The target is a pectinesterase from Gossypium australe, possibly one domain of it: MPNLTFDGTAKQYGTVDSATLITESSYFVGANLNIVNTAPRPDGKMVGAQAVALRVSGDRSAFYNCKIIGFQDTLCDDRGNHFFKDCHIRGTVDFIFGSGTSLYLLLIFSMHEIL

The starting design is a 94-residue minibinder: EVLPNIHLNVPTKGGRKKITFELDRDDDELYLNVTVEDEDGDEIDEEEYEFDADDDESRLIKVGLGDDDLYLRISLRNGSLTELEQETEEEYNQ

Modelled complex:
């Protein structure tokens, strides 16, 4: 399954526009998507190293069987109510952030090795 | 009626390109407008695709990024854009 990839960082574009995929619509259903931000792993000293894979702002959106992969700030759960099922979300510390409300069912959280 | 906005950011040698998918429903038809903007916000490509709103359909499209192209499979289900997959040029030309 092909990856949707981008390598943007907050330093380059601001946090929002660093995102590989941005969903602003309500009732969006994402299925079988591999959403990846390939920006390099931060070393803890980088300014603006946030690199979002998915920003979800649409209310009542849902994601099924998706991979959401990055390092810092990988999933921006910006606003609204969201549902994630059978997803794999991988990042570093604080890899999910925002003001949204999400329900996660049968989800794998994983964390990259900390250096 | 304007339905969901989806944005996809893609790196190119000419800078980041932002693809916007906008779905508009008119009776039994769906119109998918796909636009591409460069980093300055200037529109560099635009295409519109017509779908039957009553059909679940998958379509392989080419999105112009300037000196490069992106090939995407899009899927509509129940009048909504539900899947995006990147494809190769070879798959598009088959």
């Amino acid at each position: 399954m092909p990856n949707l990839t981008f390598d943007g960082t907050a330093k380059q574009y601001g946090t929002v526009d660093s995102a590989t995929l941005i969903t602003e619509s309500s009732y969006f259903v994402g299925a079988n998507l591999n959403i990846v931000n390939t920006a390099p792993r931060p070393d803890g000293k980088m300014v603006g190293a946030q690199a979002v894979a998915l920003r979800v702002s649409g209310d009542r959106s849902a994601f099924y069987n998706c991979k959401i992969i990055g390092f810092q700030d990988t999933l921006c759960d910006d606003r609204g109510n969201h549902f994630f099922k059978d997803c794999h979300i991988r990042g570093t510390v604080d890899f999910i952030f925002g003001s949204g409300t999400s329900l996660y069912l049968l989800l794998i959280f994983s964390m990259h090795e900390i250096l | 009626e304007v339905l969901p906005n989806i944005h996809l950011n893609v790196p190119t040698k000419g800078g980041r390109k932002k693809i916007t998918f906008e779905l508009d429903r008119d009776d039994d038809e769906l119109y998918l407008n796909v636009t591409v903007e460069d980093e300055d916000g200037d529109e560099i490509d635009e295409e519109e695709y017509e779908f039957d709103a009553d059909d679940d359909e998958s379509r392989l499209i080419k999105v112009g990024l300037g000196d490069d192209d992106l090939y995407l499979r899009i899927s509509l289900r129940n009048g909504s854009l539900t899947e995006l997959e990147q494809e190769t040029e070879e798959e598009y030309n088959q």

The site includes the target's strand residues L4, F6, I22 and V29, loop residues P2, T20, E24 and F28, and helical Y13 and D17. The binder's first strand pairs with the target's backbone, while its second and seventh strands and a loop add contacts. All structures and outcomes here come from computational prediction, with no experimental check.

Each mutant edits the working design, the best binder so far, and is compared with it.

## Mutant 1

Q: Binder R16, in the second strand, rests against target F6 and Y13, and the binder's loop residue E39 hydrogen-bonds to that tyrosine. What follows from R to Q at position 16 and E to D at position 39?

A: The mutant is a poorer predicted binder, and its placement is uncertain. Both side chains shorten and a positive charge disappears; either could matter.

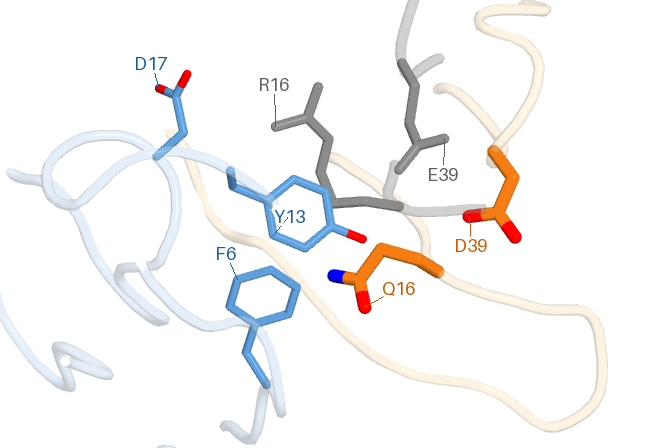
R to Q at 16 and E to D at 39 beside target F6, Y13 and D17, with old side chains gray, new ones orange and target residues blue. Throughout, dashed lines are the polar contacts of just the one model drawn; the discussion ignores those that don't recur across predictions.

## Mutant 2

Q: In the binder's first strand, H7 pairs with target I22 and hydrogen-bonds to target E24, while V10 grazes target F6. What about H to K at position 7 and V to H at position 10?

A: Predicted affinity is higher, and this becomes the working design. Binder K7 keeps the pairing and forms a salt bridge with target E24, while binder H10 makes only glancing contact. The charge pair probably helps, though neither edit is tested alone.

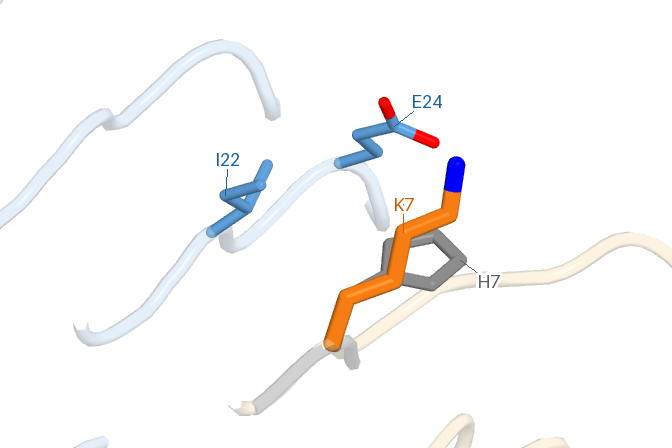
H to K at 7, with target I22 and E24.

## Mutant 3

Q: Binder L8 nestles against target L4 and T20; binder L84, in the seventh strand, brushes target L4, L21 and L33. How do L to A at position 8 and L to K at position 84 fare?

A: The mutant ranks far lower, with no reliable pose. Removing bulk and adding charge could each spoil this hydrophobic patch.

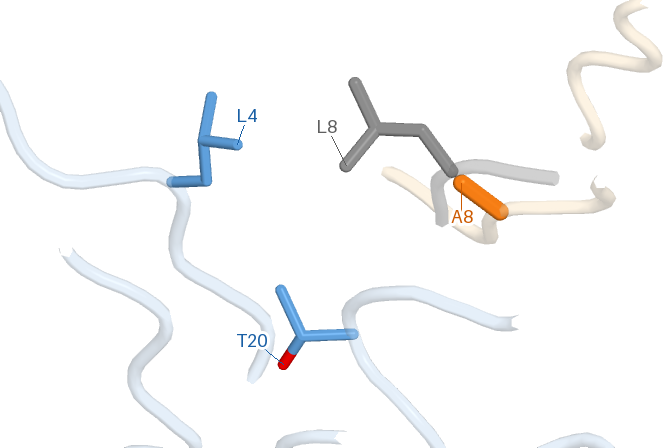
L to A at 8, overlaid on the earlier pose, with target L4 and T20.

## Mutant 4

Q: Binder R16 lies against target F6 and Y13, and binder Q86, in the seventh strand, skims target P2, N3 and L4. What do R to L at position 16 and Q to H at position 86 do?

A: Predicted affinity is far lower, and the pose is uncertain. Leucine lacks arginine's reach and charge, which may suit aromatic rings near acidic target D17. The histidine could also contribute.

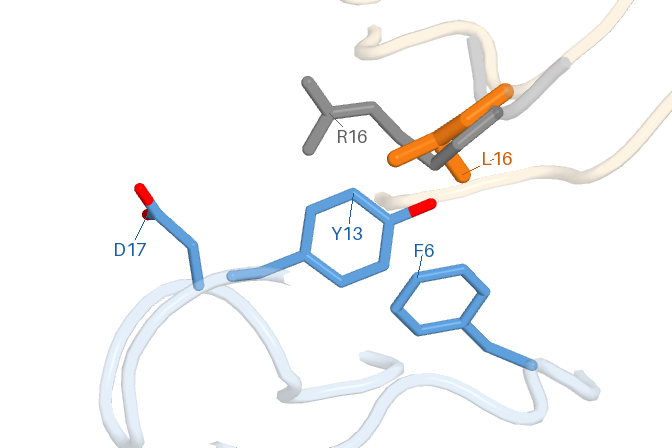
R to L at 16, with target F6, Y13 and D17.

## Mutant 5

Q: Binder L8 contacts target L4 and T20, and binder S80, in the seventh strand, just reaches target Y27. What comes of L to A at position 8 with S to D at position 80?

A: It is predicted to bind far worse and cannot be placed confidently. A second loss with alanine suggests that position 8 needs bulk, although both mutants carry another edit.

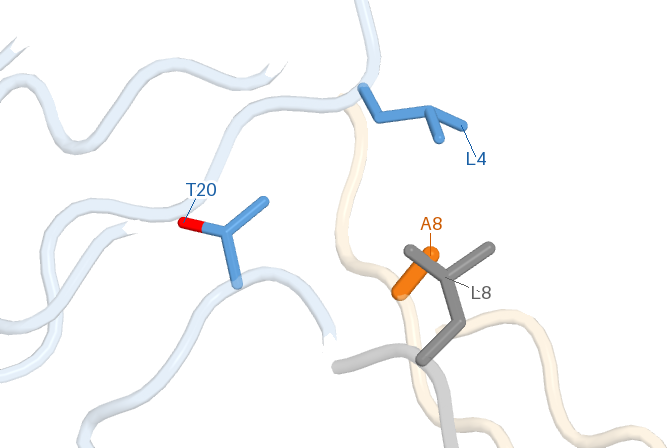
L to A at 8, with target L4 and T20.

## Mutant 6

Q: Binder P11, in the first strand, and binder R16 both touch target F6, the arginine also meeting target Y13. How about P to M at position 11 and R to K at position 16?

A: Predicted affinity is about unchanged, so the working design stays. Both new residues touch target F6, and binder M11 gains a backbone hydrogen bond with target T5. Lost contacts with target Y13 and D17 may offset that gain. Lysine, long and positive, seems an acceptable substitute.

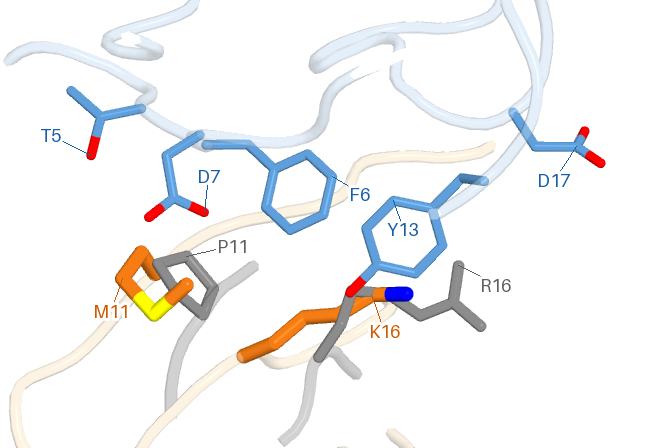
P to M at 11 and R to K at 16, with target T5, F6, D7, Y13 and D17.

## Mutant 7

Q: Binder E39 hydrogen-bonds to target Y13, and binder E83, in the seventh strand, leans on target A31. What results from E to H at position 39 and E to D at position 83?

A: The mutant ranks lower. With no dependable pose, the contacts cannot explain why.

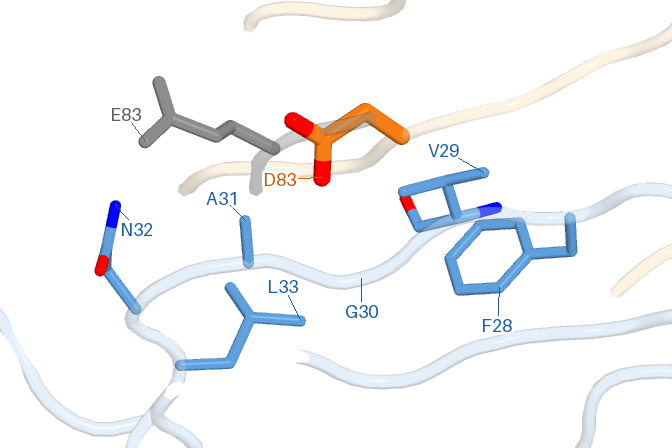
E to D at 83, with target F28 through L33.

## Mutant 8

Q: Binder L8 meets target L4 and T20, and binder P11 meets target F6. What happens with L to I at position 8 and P to A at position 11?

A: It ranks about level and is not kept. Binder I8 contacts target L4 and L21, apparently preserving the hydrophobic fit. Binder A11 keeps target F6 and hydrogen-bonds to target T5, plausibly using the backbone NH that proline lacks. Several seventh-strand contacts disappear.

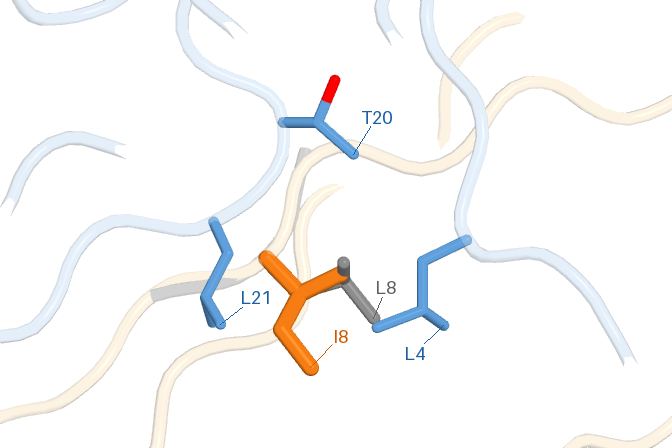
L to I at 8, with target L4, T20 and L21.

## Mutant 9

Q: Binder K7 forms a salt bridge with target E24, and binder L84 borders target L4, L21 and L33. How do K to Q at position 7 and L to D at position 84 compare?

A: This is a far poorer predicted binder, lacking a trustworthy pose. Glutamine cannot form the salt bridge, and aspartate puts charge beside leucines; either might be responsible.

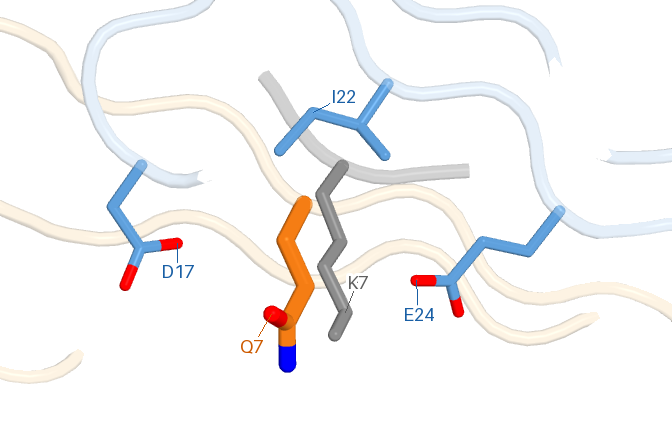
K to Q at 7, overlaid on the earlier pose, with target D17, I22 and E24.

## Mutant 10

Q: Binder K7 contacts target I22 and E24, while binder Q86 grazes target P2, N3 and L4. What about K to F at position 7 and Q to Y at position 86?

A: Predicted affinity is much lower, and the placement is doubtful. Phenylalanine offers target E24 no countercharge, and tyrosine may crowd the target's N-terminus.

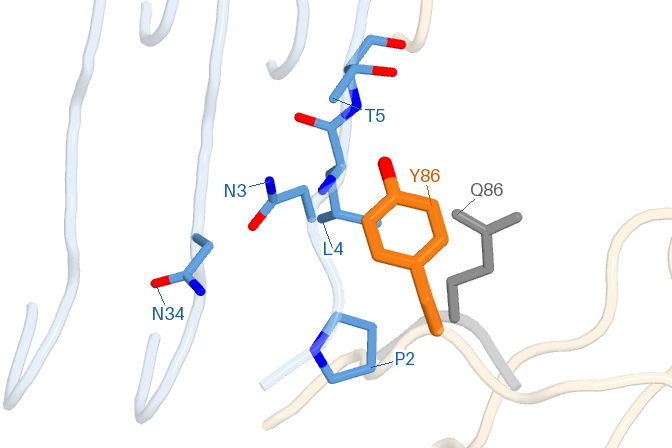
Q to Y at 86, overlaid on the earlier pose, with target P2, N3, L4, T5 and N34.

## Mutant 11

Q: Binder L8 sits against target L4 and T20, and binder Q86 lightly touches target P2, N3 and L4. What follows from L to K at position 8 and Q to Y at position 86?

A: The mutant ranks far lower, with no settled pose. Lysine probably suits the hydrophobic patch poorly, but the tyrosine is also suspect.

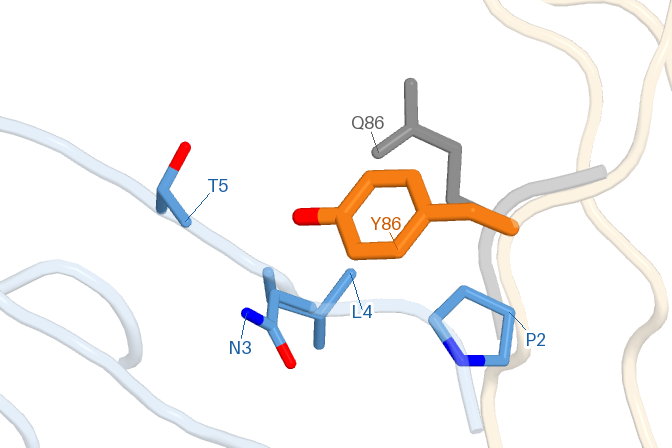
Q to Y at 86, overlaid on the earlier pose, with target P2, N3, L4 and T5.

## Mutant 12

Q: Binder P4, in the first strand, hardly reaches target E24, and binder K18, in the second, forms a salt bridge with target D17. What do P to M at position 4 and K to R at position 18 bring?

A: The mutant is predicted to bind far better and becomes the working design. Binder M4 lies against target F28, and binder R18 keeps the salt bridge. Binder N5 gains a backbone hydrogen bond to target S25, though a few contacts elsewhere go. Covering the aromatic ring and freeing the strand from proline may both help, but arginine's share is unknown.

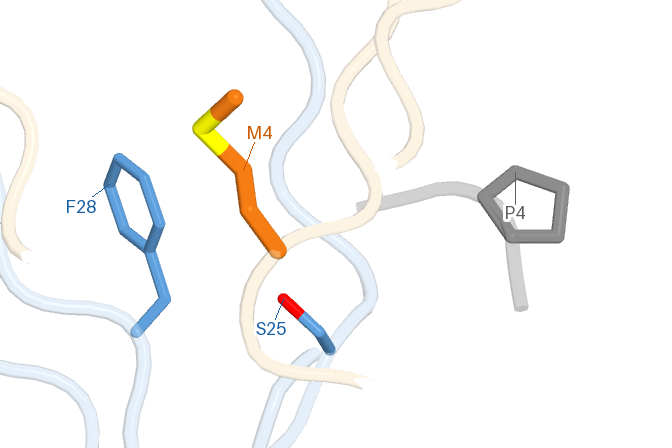
P to M at 4, with the old binder overlaid on the new pose, beside target S25 and F28.

## Mutant 13

Q: Binder R16 contacts target F6 and Y13, and binder S80 now touches target V29. How do R to V at position 16 and S to Q at position 80 fare?

A: It is a much poorer predicted binder, with an uncertain pose. Valine is short and uncharged, fitting the earlier pattern at position 16, though the larger glutamine may also interfere.

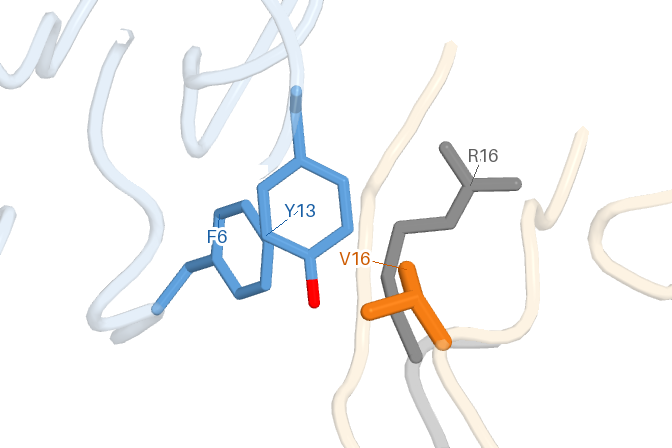
R to V at 16, with target F6 and Y13.

## Mutant 14

Q: Binder M4 covers target F28, and binder N5 pairs with the backbone of target E24 and S25. What comes of M to L at position 4 and N to A at position 5?

A: Predicted affinity hardly moves, and the working design stands. Both residues keep their predecessors' contacts, suggesting that position 4 accepts another sizeable hydrophobic group and position 5 works mainly through its backbone.

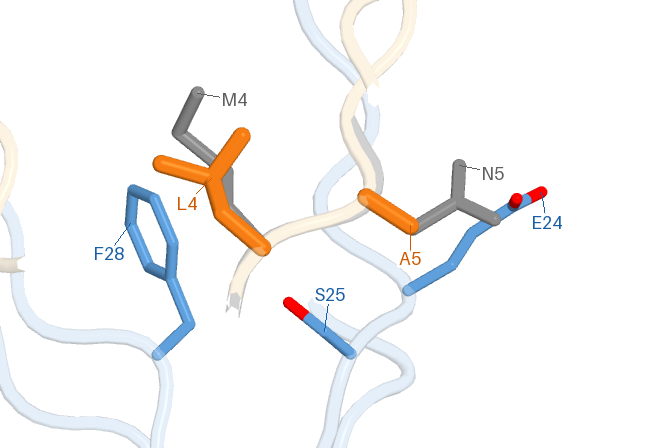
M to L at 4 and N to A at 5, with target E24, S25 and F28.

## Mutant 15

Q: Binder K7 pairs with target I22 and forms a salt bridge with target E24; binder P11 touches target F6. What about K to N at position 7 and P to M at position 11?

A: The mutant ranks far lower. Binder N7 keeps the backbone pairing but loses the salt bridge, while binder M11 again bonds to target T5. Since that methionine was tolerated earlier, the missing charge is the likelier cause.

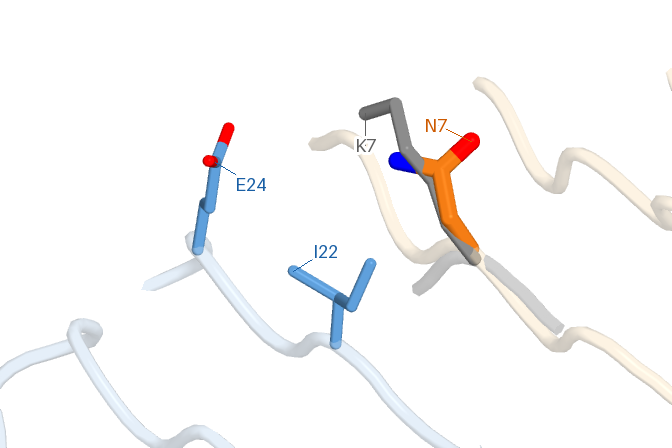
K to N at 7, with target I22 and E24.

## Mutant 16

Q: Binder K7 engages target I22 and E24, and binder H10 brushes target T5 and F6. What results from K to I at position 7 and H to M at position 10?

A: It is predicted to bind much worse. Binder I7 packs against target I22 without the salt bridge, binder M10 remains peripheral, and backbone bonds to target S25 and V29 are lost. Packing apparently cannot replace the charge.

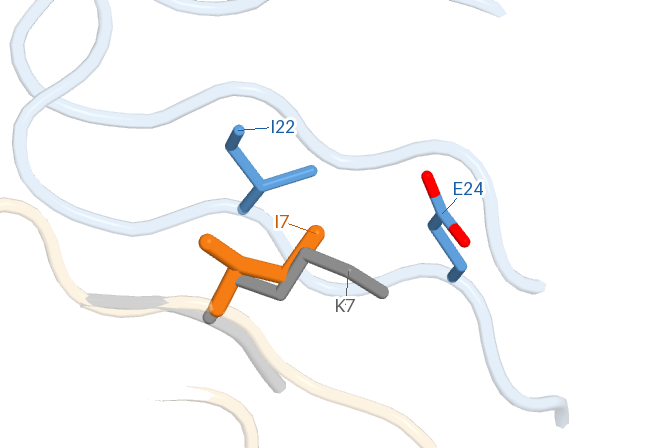
K to I at 7, with target I22 and E24.

## Mutant 17

Q: Binder K7 and R18 form salt bridges with target E24 and D17, respectively. What happens with K to L at position 7 and R to N at position 18?

A: Predicted affinity is far lower, and no pose is convincing. Leaving both acids without their positive partners is the probable reason.

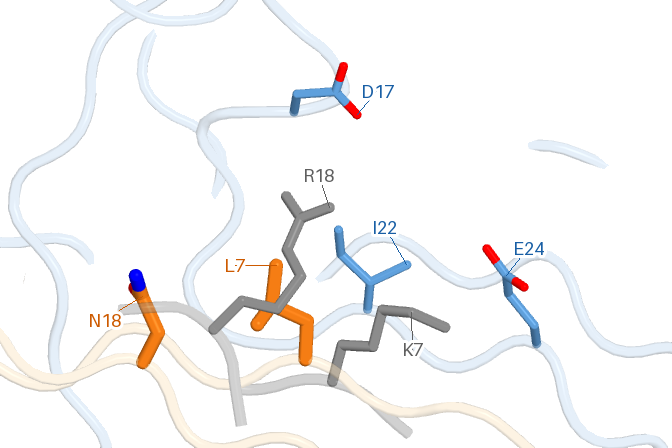
K to L at 7 and R to N at 18, with target D17, I22 and E24.

## Mutant 18

Q: The binder's loop residue V2 has no steady target contact, and binder E85, in the seventh strand, touches target P2. How about V to P at position 2 and E to S at position 85?

A: This is a better predicted binder and becomes the working design. The new proline only grazes target S25, and the serine still touches target P2, so the contacts do not explain the gain.

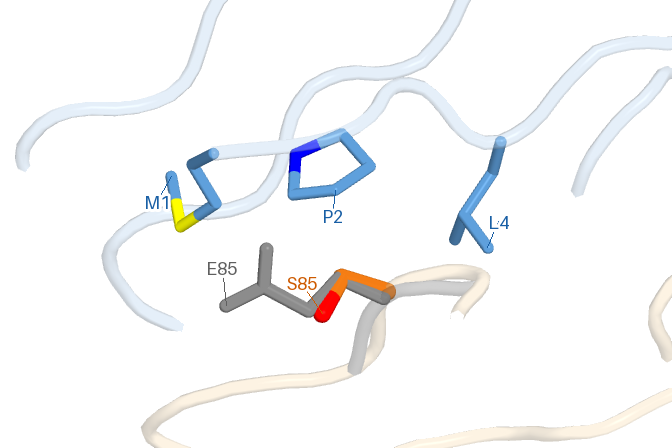
E to S at 85, with target M1, P2 and L4.

## Mutant 19

Q: Binder E39 hydrogen-bonds to target Y13, and binder E83 skims target M1, A31 and L33. What do E to L at position 39 and E to R at position 83 do?

A: It ranks about the same and is not kept. Binder L39 trades the hydrogen bond for packing against target Y13, and binder R83 rests on target M1. Neither glutamate appears essential.

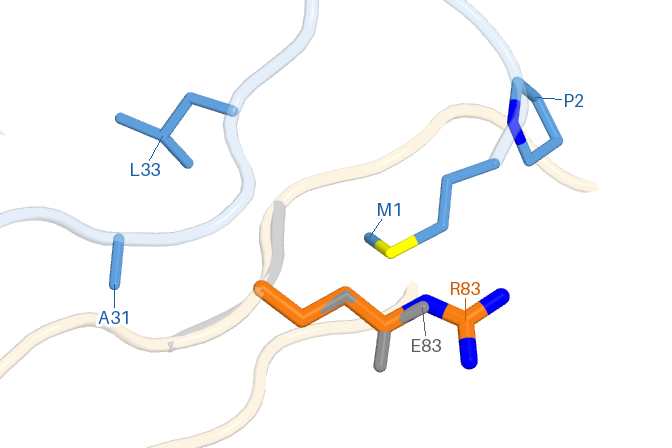
E to R at 83, with target M1, P2, A31 and L33.

## What this target wants

The best design overall, mutant 18, carries the edits of mutants 2, 12 and 18. It ranks far higher than the start and has a confidently predicted interface: EPLMNIKLNHPTKGGRKRITFELDRDDDELYLNVTVEDEDGDEIDEEEYEFDADDDESRLIKVGLGDDDLYLRISLRNGSLTELSQETEEEYNQ

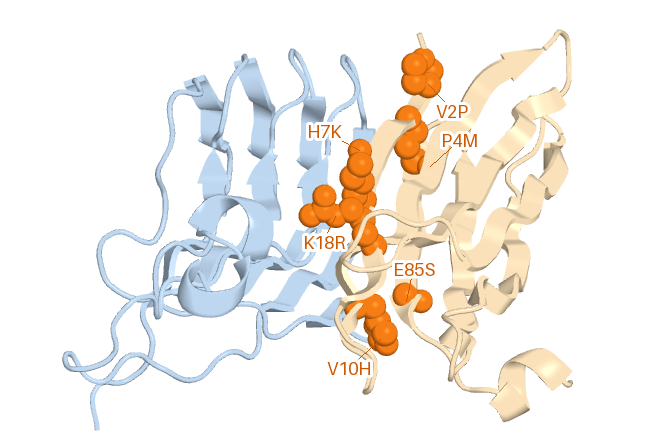
The final complex, with the target pale blue, the binder pale orange and side chains that differ from the start as orange spheres.

The predictions favor a binder that pairs its first strand with target T20, I22, E24 and S25, and its seventh with target V29 and A31. They favor methionine or leucine at binder position 4 against target F28, and leucine or isoleucine at binder position 8 against target L4 and L21. They also favor long, positive side chains: lysine at binder position 7 for target E24, arginine or lysine at 16 beside target F6, and arginine or lysine at 18 for target D17. Binder positions 5 and 11 appear more forgiving.

The predictions argue against swapping binder K7 or R16 for neutral residues, shrinking or charging position 8, charging position 84, and placing a ring at 86. Because every mutant carries two edits, each single-position preference remains an inference.